Side-chain swaps in a nanobody against an Azospirillum phosphatase-like domain

The target is the phosphatase-like domain of a beta-lactamase hydrolase-like protein from Azospirillum. Its site combines loops with a helical surface, and the binder is a nanobody of 126 residues. All structures and binding changes described here come from computation, not measurement.

Target sequence: MPTLSQIADGVYAAGQLHDEDLAELARQGVKVIVNNRPDGEEPGQPTAGHAAEVAAKHGMAYHYIPVGREGPTEQAVDQMAAVLKDAQGPLVAHCRSGARSTNIYQMARARLAGAR

Starting nanobody: QVQLVESGGGLVQAGDSLRLSCAASGRTSSLYVFAWFRQAPGKEREFVAAIIWSDGSTYYADSVRGRFTISKDNAKNTVNLRMNSLKSEDTAIYYCAADDEADTELISGVFMYDYWGQGTQVTVSS

The predicted pose of the binder on its target:
Amino acid sequence: MPTLSQIADGVYAAGQLHDEDLAELARQGVKVIVNNRPDGEEPGQPTAGHAAEVAAKHGMAYHYIPVGREGPTEQAVDQMAAVLKDAQGPLVAHCRSGARSTNIYQMARARLAGAR
Amino acid sequence: QVQLVESGGGLVQAGDSLRLSCAASGRTSSLYVFAWFRQAPGKEREFVAAIIWSDGSTYYADSVRGRFTISKDNAKNTVNLRMNSLKSEDTAIYYCAADDEADTELISGVFMYDYWGQGTQVTVSS
């Protein structure tokens, strides 16, 4: 299990998650997984498709919102904002280290705050 | 798996010099690029300088070119930022960042770097 960094009430950032990590997060009461890591960044990286199946088996919602080195598209920020708005419990966003997930979270929160 | 720790920040007067250091530990053998970013209160994190570990190529933001020098120490696994002729607008938290790959056209972007330090405060009084 990578270290979870709490970035807001009920929102955490993490590095790469594997099948056993997803199972453990479900046992801890996590309801939503956001994967911000593009498929194929390194050998042995779980695909988003596989991770989505594992998350579903454990009753967690799963969203694939990839963020590359160039940063998120406007669409990705909007998608992240929508997930945050609709989340019904603890959420974990992950990428390789958690840094990209933290950054897109901040951008999505700013989008939500501005839409008031 | 990679940990970055900045040091050397502090309070100085305009015109002074200061040297920041960034020590890398953990799984560091794959690291390819190191950078410094800074964040002033109420502003977004902005690029300062970067260095490619293998060949020593350096990149600078226009606002610091000629005043700041990024350098590396292979033996200590450290990256340094020598800041000369400091101005009040250089006041910020300075962050060390690193990654195991770089696109030189994206080198100034925060999303290029997966590894970050916790920052060190630099305050320049006028």

Numbering runs sequentially along each chain, without an antibody scheme. The target's loops contribute Val67 through Pro72, Arg96 and Ser97, and its helical surface contributes Ala99, Arg100, Asn103, Ile104 and Met107. The nanobody meets this site with its third complementarity-determining loop, CDR3, where every swap below lies. Each candidate is compared with the parent, the best design up to that point.

1. The Asp100Gln candidate's affinity is estimated to be close to the parent's. The binder's Asp100 forms a salt bridge with target Arg96, and the neutral glutamine keeps a hydrogen bond to it. The binder's Asp99 and Asp114 gain salt bridges to Arg96, while its Tyr115 loses a hydrogen bond there and Asp114 no longer lies near the like-charged target Glu41. These shifts may offset the lost charge. The parent is retained.

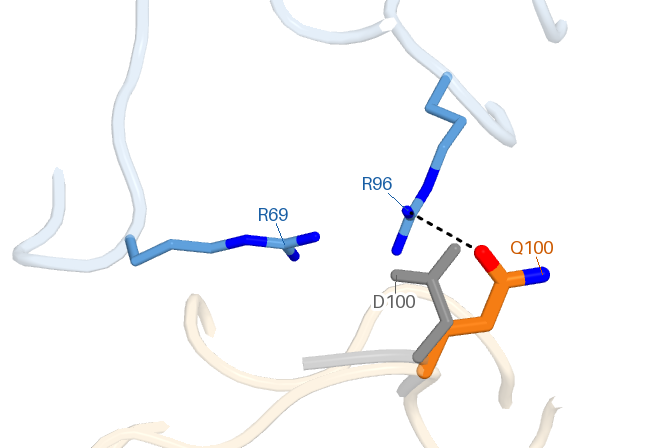
Asp100Gln beside target Arg69 and Arg96, with the old side chain gray, the new one orange and target residues blue. Here and below, any dashes link polar atoms that lie close in one sampled model; some don't hold up in repeat predictions, and the text doesn't count them.

2. Given Asp99Thr, the candidate is expected to fall far short of the parent in binding. The binder's Asp99 pairs with target Arg69, whereas the threonine version has no reliably modelled placement on the target. A hydroxyl cannot balance an arginine's charge as a carboxylate does, which may account for the loss.

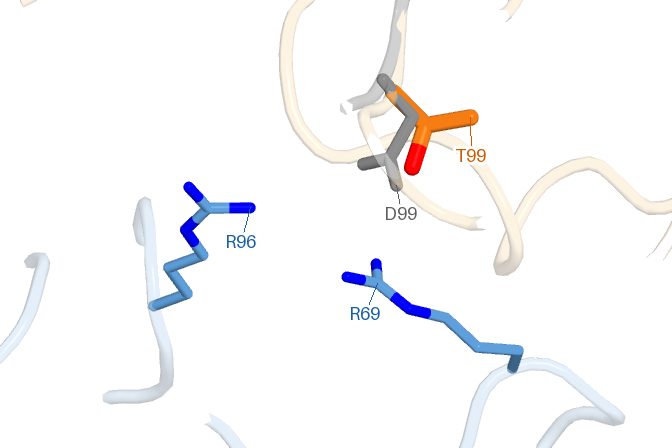
Asp99Thr overlaid on the parent's pose, with target Arg69 and Arg96.

3. Asp99Ser with Leu106Met is predicted to weaken binding greatly. Serine removes the salt bridge to target Arg69, and flexible methionine replaces a leucine that rests against target Arg69 and Glu70. No dependable complex emerges. Candidate 2 suggests that losing Asp99 could suffice, so methionine cannot be judged separately.

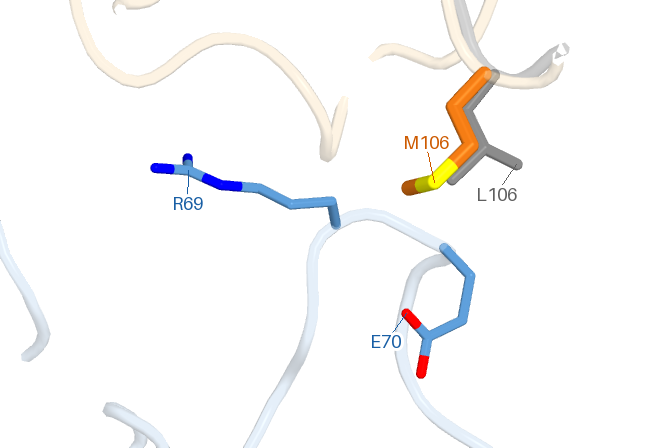
Leu106Met overlaid on the parent's pose, with target Arg69 and Glu70.

4. With Asp99His and Asp100Val, binding is expected to decrease sharply. The swaps remove the acids paired with target Arg69 and Arg96, respectively, and the binder's position becomes uncertain. Neither a mostly neutral histidine nor a nonpolar valine offers an arginine a counter-charge.

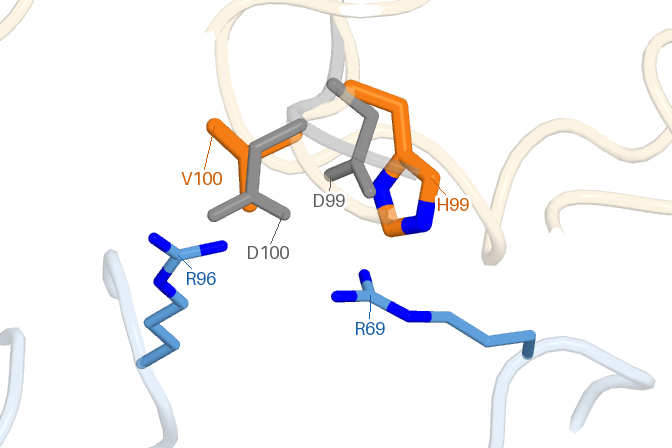
Asp99His and Asp100Val overlaid on the parent's pose, with target Arg69 and Arg96.

5. The candidate carrying Glu101Asp and Leu106Gly is predicted to be strongly affinity-lowering. Aspartate keeps the charge but shortens the side chain that bridges to target Arg69, while glycine removes the packing against target Arg69 and Glu70 and may loosen the loop. With no trustworthy pose and both swaps made together, their effects cannot be separated.

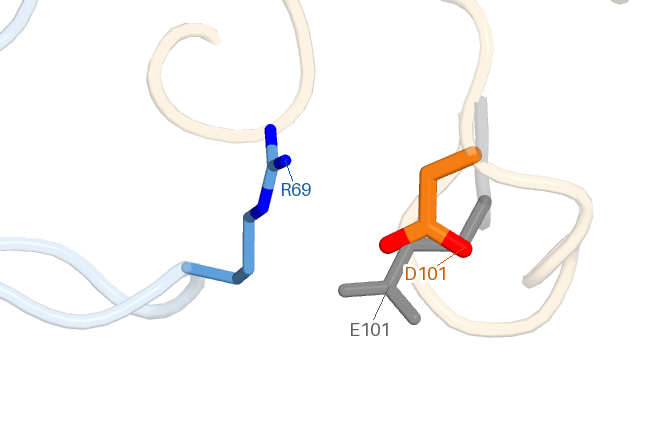
Glu101Asp beside target Arg69.

6. Following Met112Leu and Tyr115Asn, computed affinity drops steeply. The binder's Met112 only grazes target Arg69, while its Tyr115 hydrogen-bonds to target Arg96 and lies against Ser97. The candidate does not settle convincingly on the site. Asparagine lacks the ring's reach and surface, a plausible cause, though the leucine may also contribute.

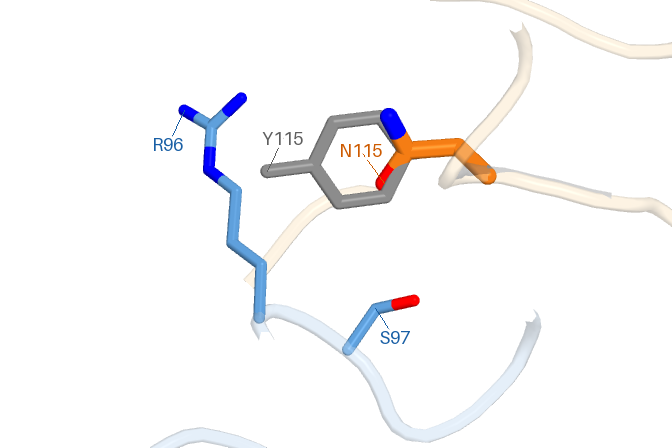
Tyr115Asn overlaid on the parent's pose, with target Arg96 and Ser97.

7. The Phe111Met candidate's affinity is estimated to be far below the parent's. The binder's Phe111 nestles between the target's loop (Val67, Gly71, Pro72) and helix (Arg100, Asn103, Met107). With methionine, no clear binding position is found. Since both residues are hydrophobic, this recess seems to need the shape of the phenyl ring as well.

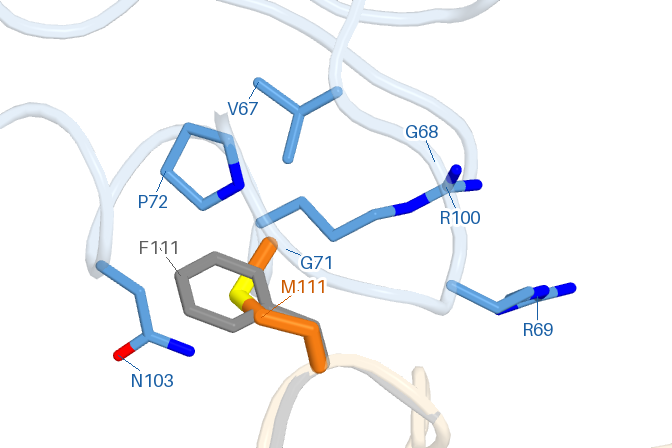
Phe111Met overlaid on the parent's pose, among target residues including Val67, Pro72, Arg100 and Asn103.

8. Given Asp99Arg and Asp114Met, the candidate is expected to bind much less well than the parent. The binder's Asp114 bridges to target Arg69 and Arg100, leans on Arg96 and makes a backbone hydrogen bond to Ser97. Methionine removes its charge, and arginine at 99 brings a positive charge toward target Arg69. Either could explain why the modelled complex is unreliable.

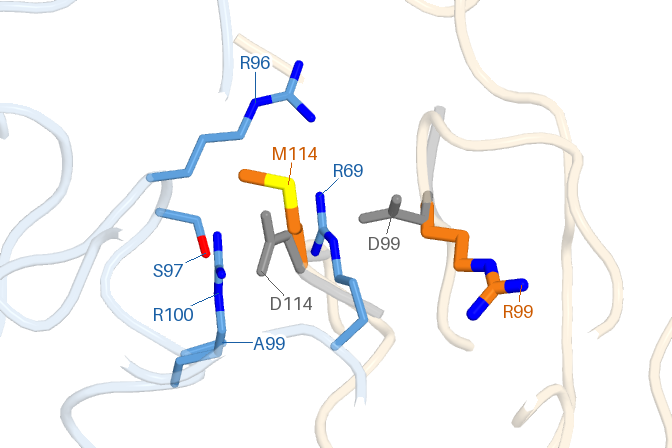
Asp99Arg and Asp114Met overlaid on the parent's pose, with target Arg69, Arg96, Ser97, Ala99 and Arg100.

9. Leu106Val with Phe111Leu is predicted to weaken binding severely. Both swaps shrink a hydrophobic side chain, one lying along target Arg69 and Glu70 and the other in the recess by target Pro72. The docking becomes doubtful. This fits a need for well-filled surfaces, although neither swap is tested alone.

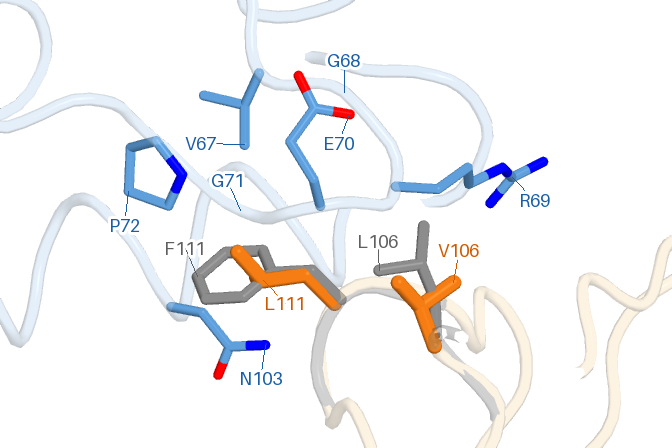
Leu106Val and Phe111Leu overlaid on the parent's pose, with target Val67, Gly68, Arg69, Glu70, Gly71, Pro72 and Asn103.

10. With Tyr113Leu, binding is expected to decrease greatly. The binder's Tyr113 only brushes target Ala99, yet the leucine version has no credible pose. So faint a contact does not explain the result; the ring may instead support the fold of CDR3.

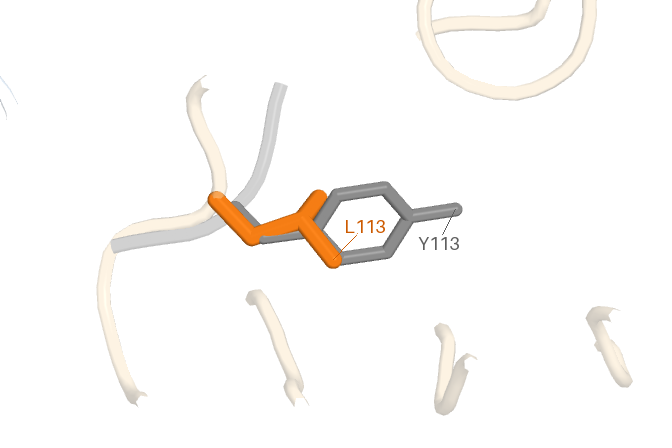
Tyr113Leu overlaid on the parent's pose, with no target residue close enough to draw.

11. The Asp99Tyr candidate is predicted to be strongly affinity-lowering. A bulky, neutral ring replaces the acid paired with target Arg69, and again the placement is unresolved. Small, large and positive replacements at 99 have all fared alike, which points to the missing carboxylate as the common cause.

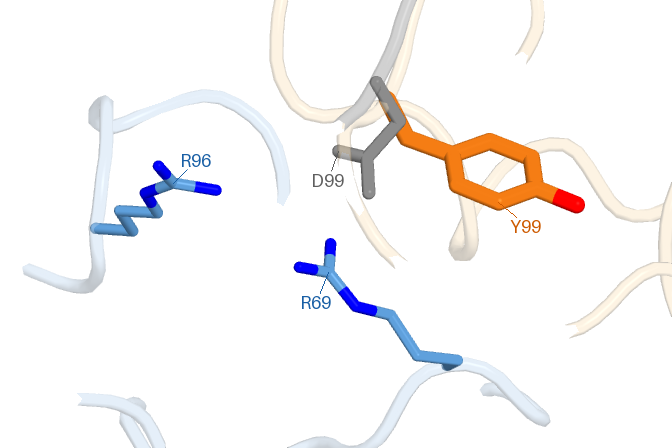
Asp99Tyr overlaid on the parent's pose, with target Arg69 and Arg96.

12. Following Phe111Trp and Asp114Leu, computed affinity falls a long way. Tryptophan may be too large for the recess that phenylalanine fills, and leucine cannot make aspartate's salt bridges to target Arg69 and Arg100. No secure arrangement is obtained, and either swap could be responsible. The starting design is still the parent.

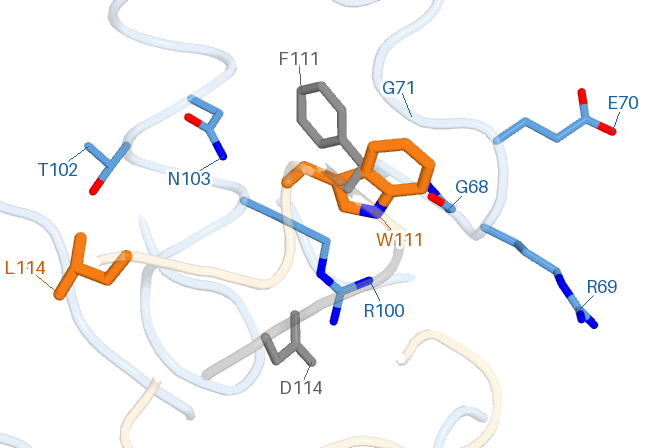
Phe111Trp and Asp114Leu among target residues including Arg69, Gly71, Arg100 and Asn103.

13. The Glu105Ser candidate's affinity is estimated to be higher than the parent's. Neither side chain touches the target consistently. The binder's Asp99 and Asp114 gain salt bridges to target Arg96, Asp114 is no longer close to target Glu41, and the binder's Tyr115 loses its hydrogen bond. The same shifts accompany candidate 1 without a gain, so they do not explain this one, which may arise indirectly through the loop's shape or charge. This candidate becomes the parent.

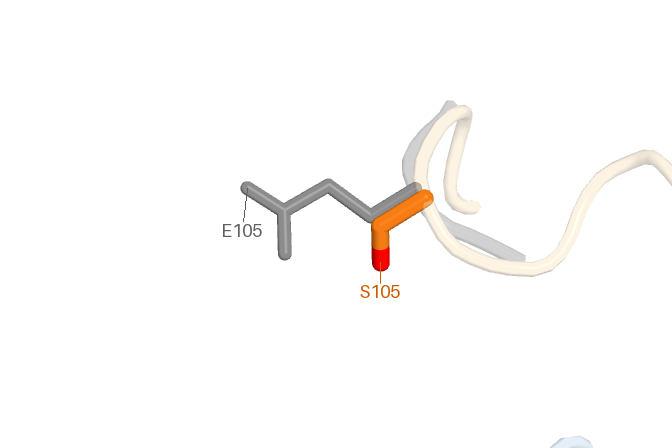
Glu105Ser, with no target residue close enough to draw.

14. Given Glu101Leu and Leu106Tyr, the candidate is expected to surpass the parent in binding. Leucine at 101 trades a salt bridge with target Arg69 for packing against it, and tyrosine at 106 keeps the contact with target Arg69 and Glu70. Arginine has a hydrocarbon stem and a flat head that nonpolar and aromatic groups can cover, while the binder's Asp99 and Asp114 still answer its charge. That may explain the gain, which belongs to the pair. Both swaps are carried forward.

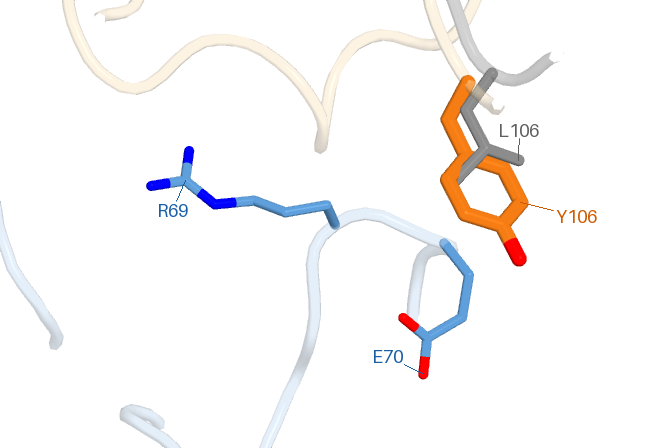
Leu106Tyr beside target Arg69 and Glu70.

15. Tyr115Trp is predicted to strengthen binding. In the current parent, the binder's Tyr115 again hydrogen-bonds to target Arg96 and also rests on it, whereas tryptophan lies against target Ser97. The hydrogen bond thus appears dispensable, and the broader ring may fit this loop better. The swap joins the parent.

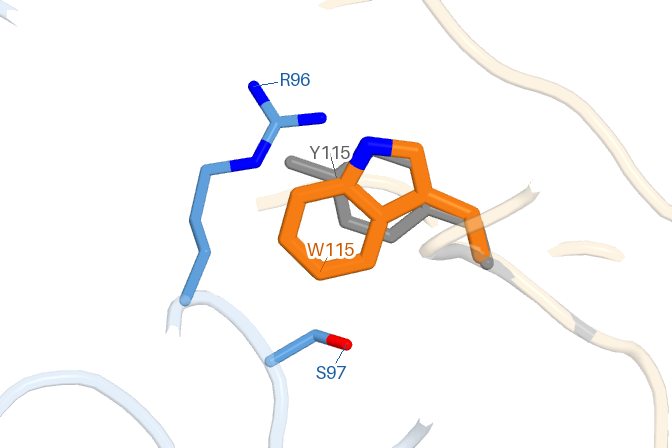
Tyr115Trp beside target Arg96 and Ser97.

16. With Tyr106Gly, binding is expected to decrease relative to the parent. The binder's Tyr106 covers target Arg69 and Glu70, while glycine keeps no lasting contact. This single swap suggests that a side chain here is useful, though it does not show whether tyrosine outperforms leucine. The parent is retained.

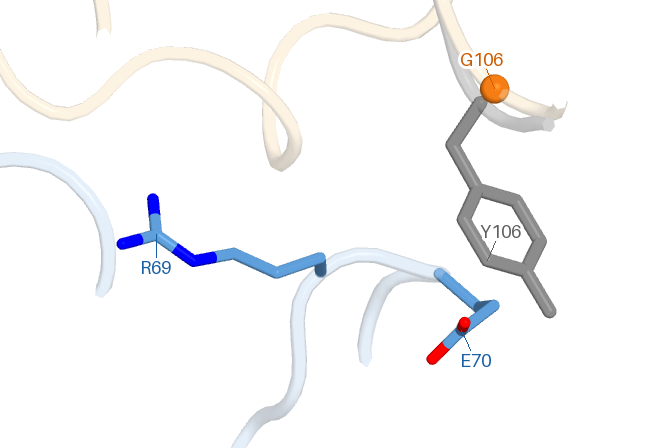
Tyr106Gly beside target Arg69 and Glu70.

The best design is candidate 15, which carries Glu101Leu, Glu105Ser, Leu106Tyr and Tyr115Trp. Its interface is modelled with confidence, and its predicted binding is far stronger than the starting design's.

Final nanobody: QVQLVESGGGLVQAGDSLRLSCAASGRTSSLYVFAWFRQAPGKEREFVAAIIWSDGSTYYADSVRGRFTISKDNAKNTVNLRMNSLKSEDTAIYYCAADDLADTSYISGVFMYDWWGQGTQVTVSS

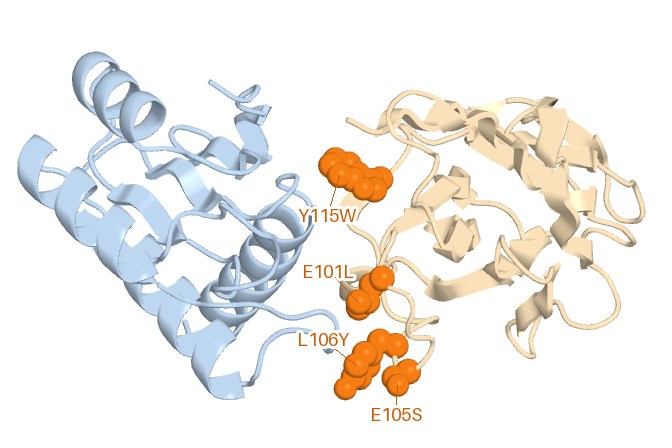
The final complex, with the target pale blue, the binder pale orange and side chains that differ from the start as orange spheres.

For this target, the predictions favor acids set against the arginines, with rings and nonpolar side chains around them. In the final design, the binder's Asp99 pairs with target Arg69 and Arg96, and its Asp114 pairs with these and Arg100. The evidence for keeping Asp99 is direct, whereas Asp114 is only ever replaced alongside another swap. Binder position 100 accepts either aspartate or glutamine facing target Arg96.

The predictions also favor phenylalanine at binder position 111, between the target's loop and helix, and tryptophan at 115, against target Ser97. Leucine at 101 and tyrosine at 106 do well together over target Arg69, which also takes a backbone hydrogen bond from the binder's Met112. Ser105 and Tyr113 of the binder are preferred despite little or no contact. The changes to avoid are removing the charge at 99 and probably 114, replacing the rings at 111 or 113 with aliphatic side chains, and stripping 106 down to glycine.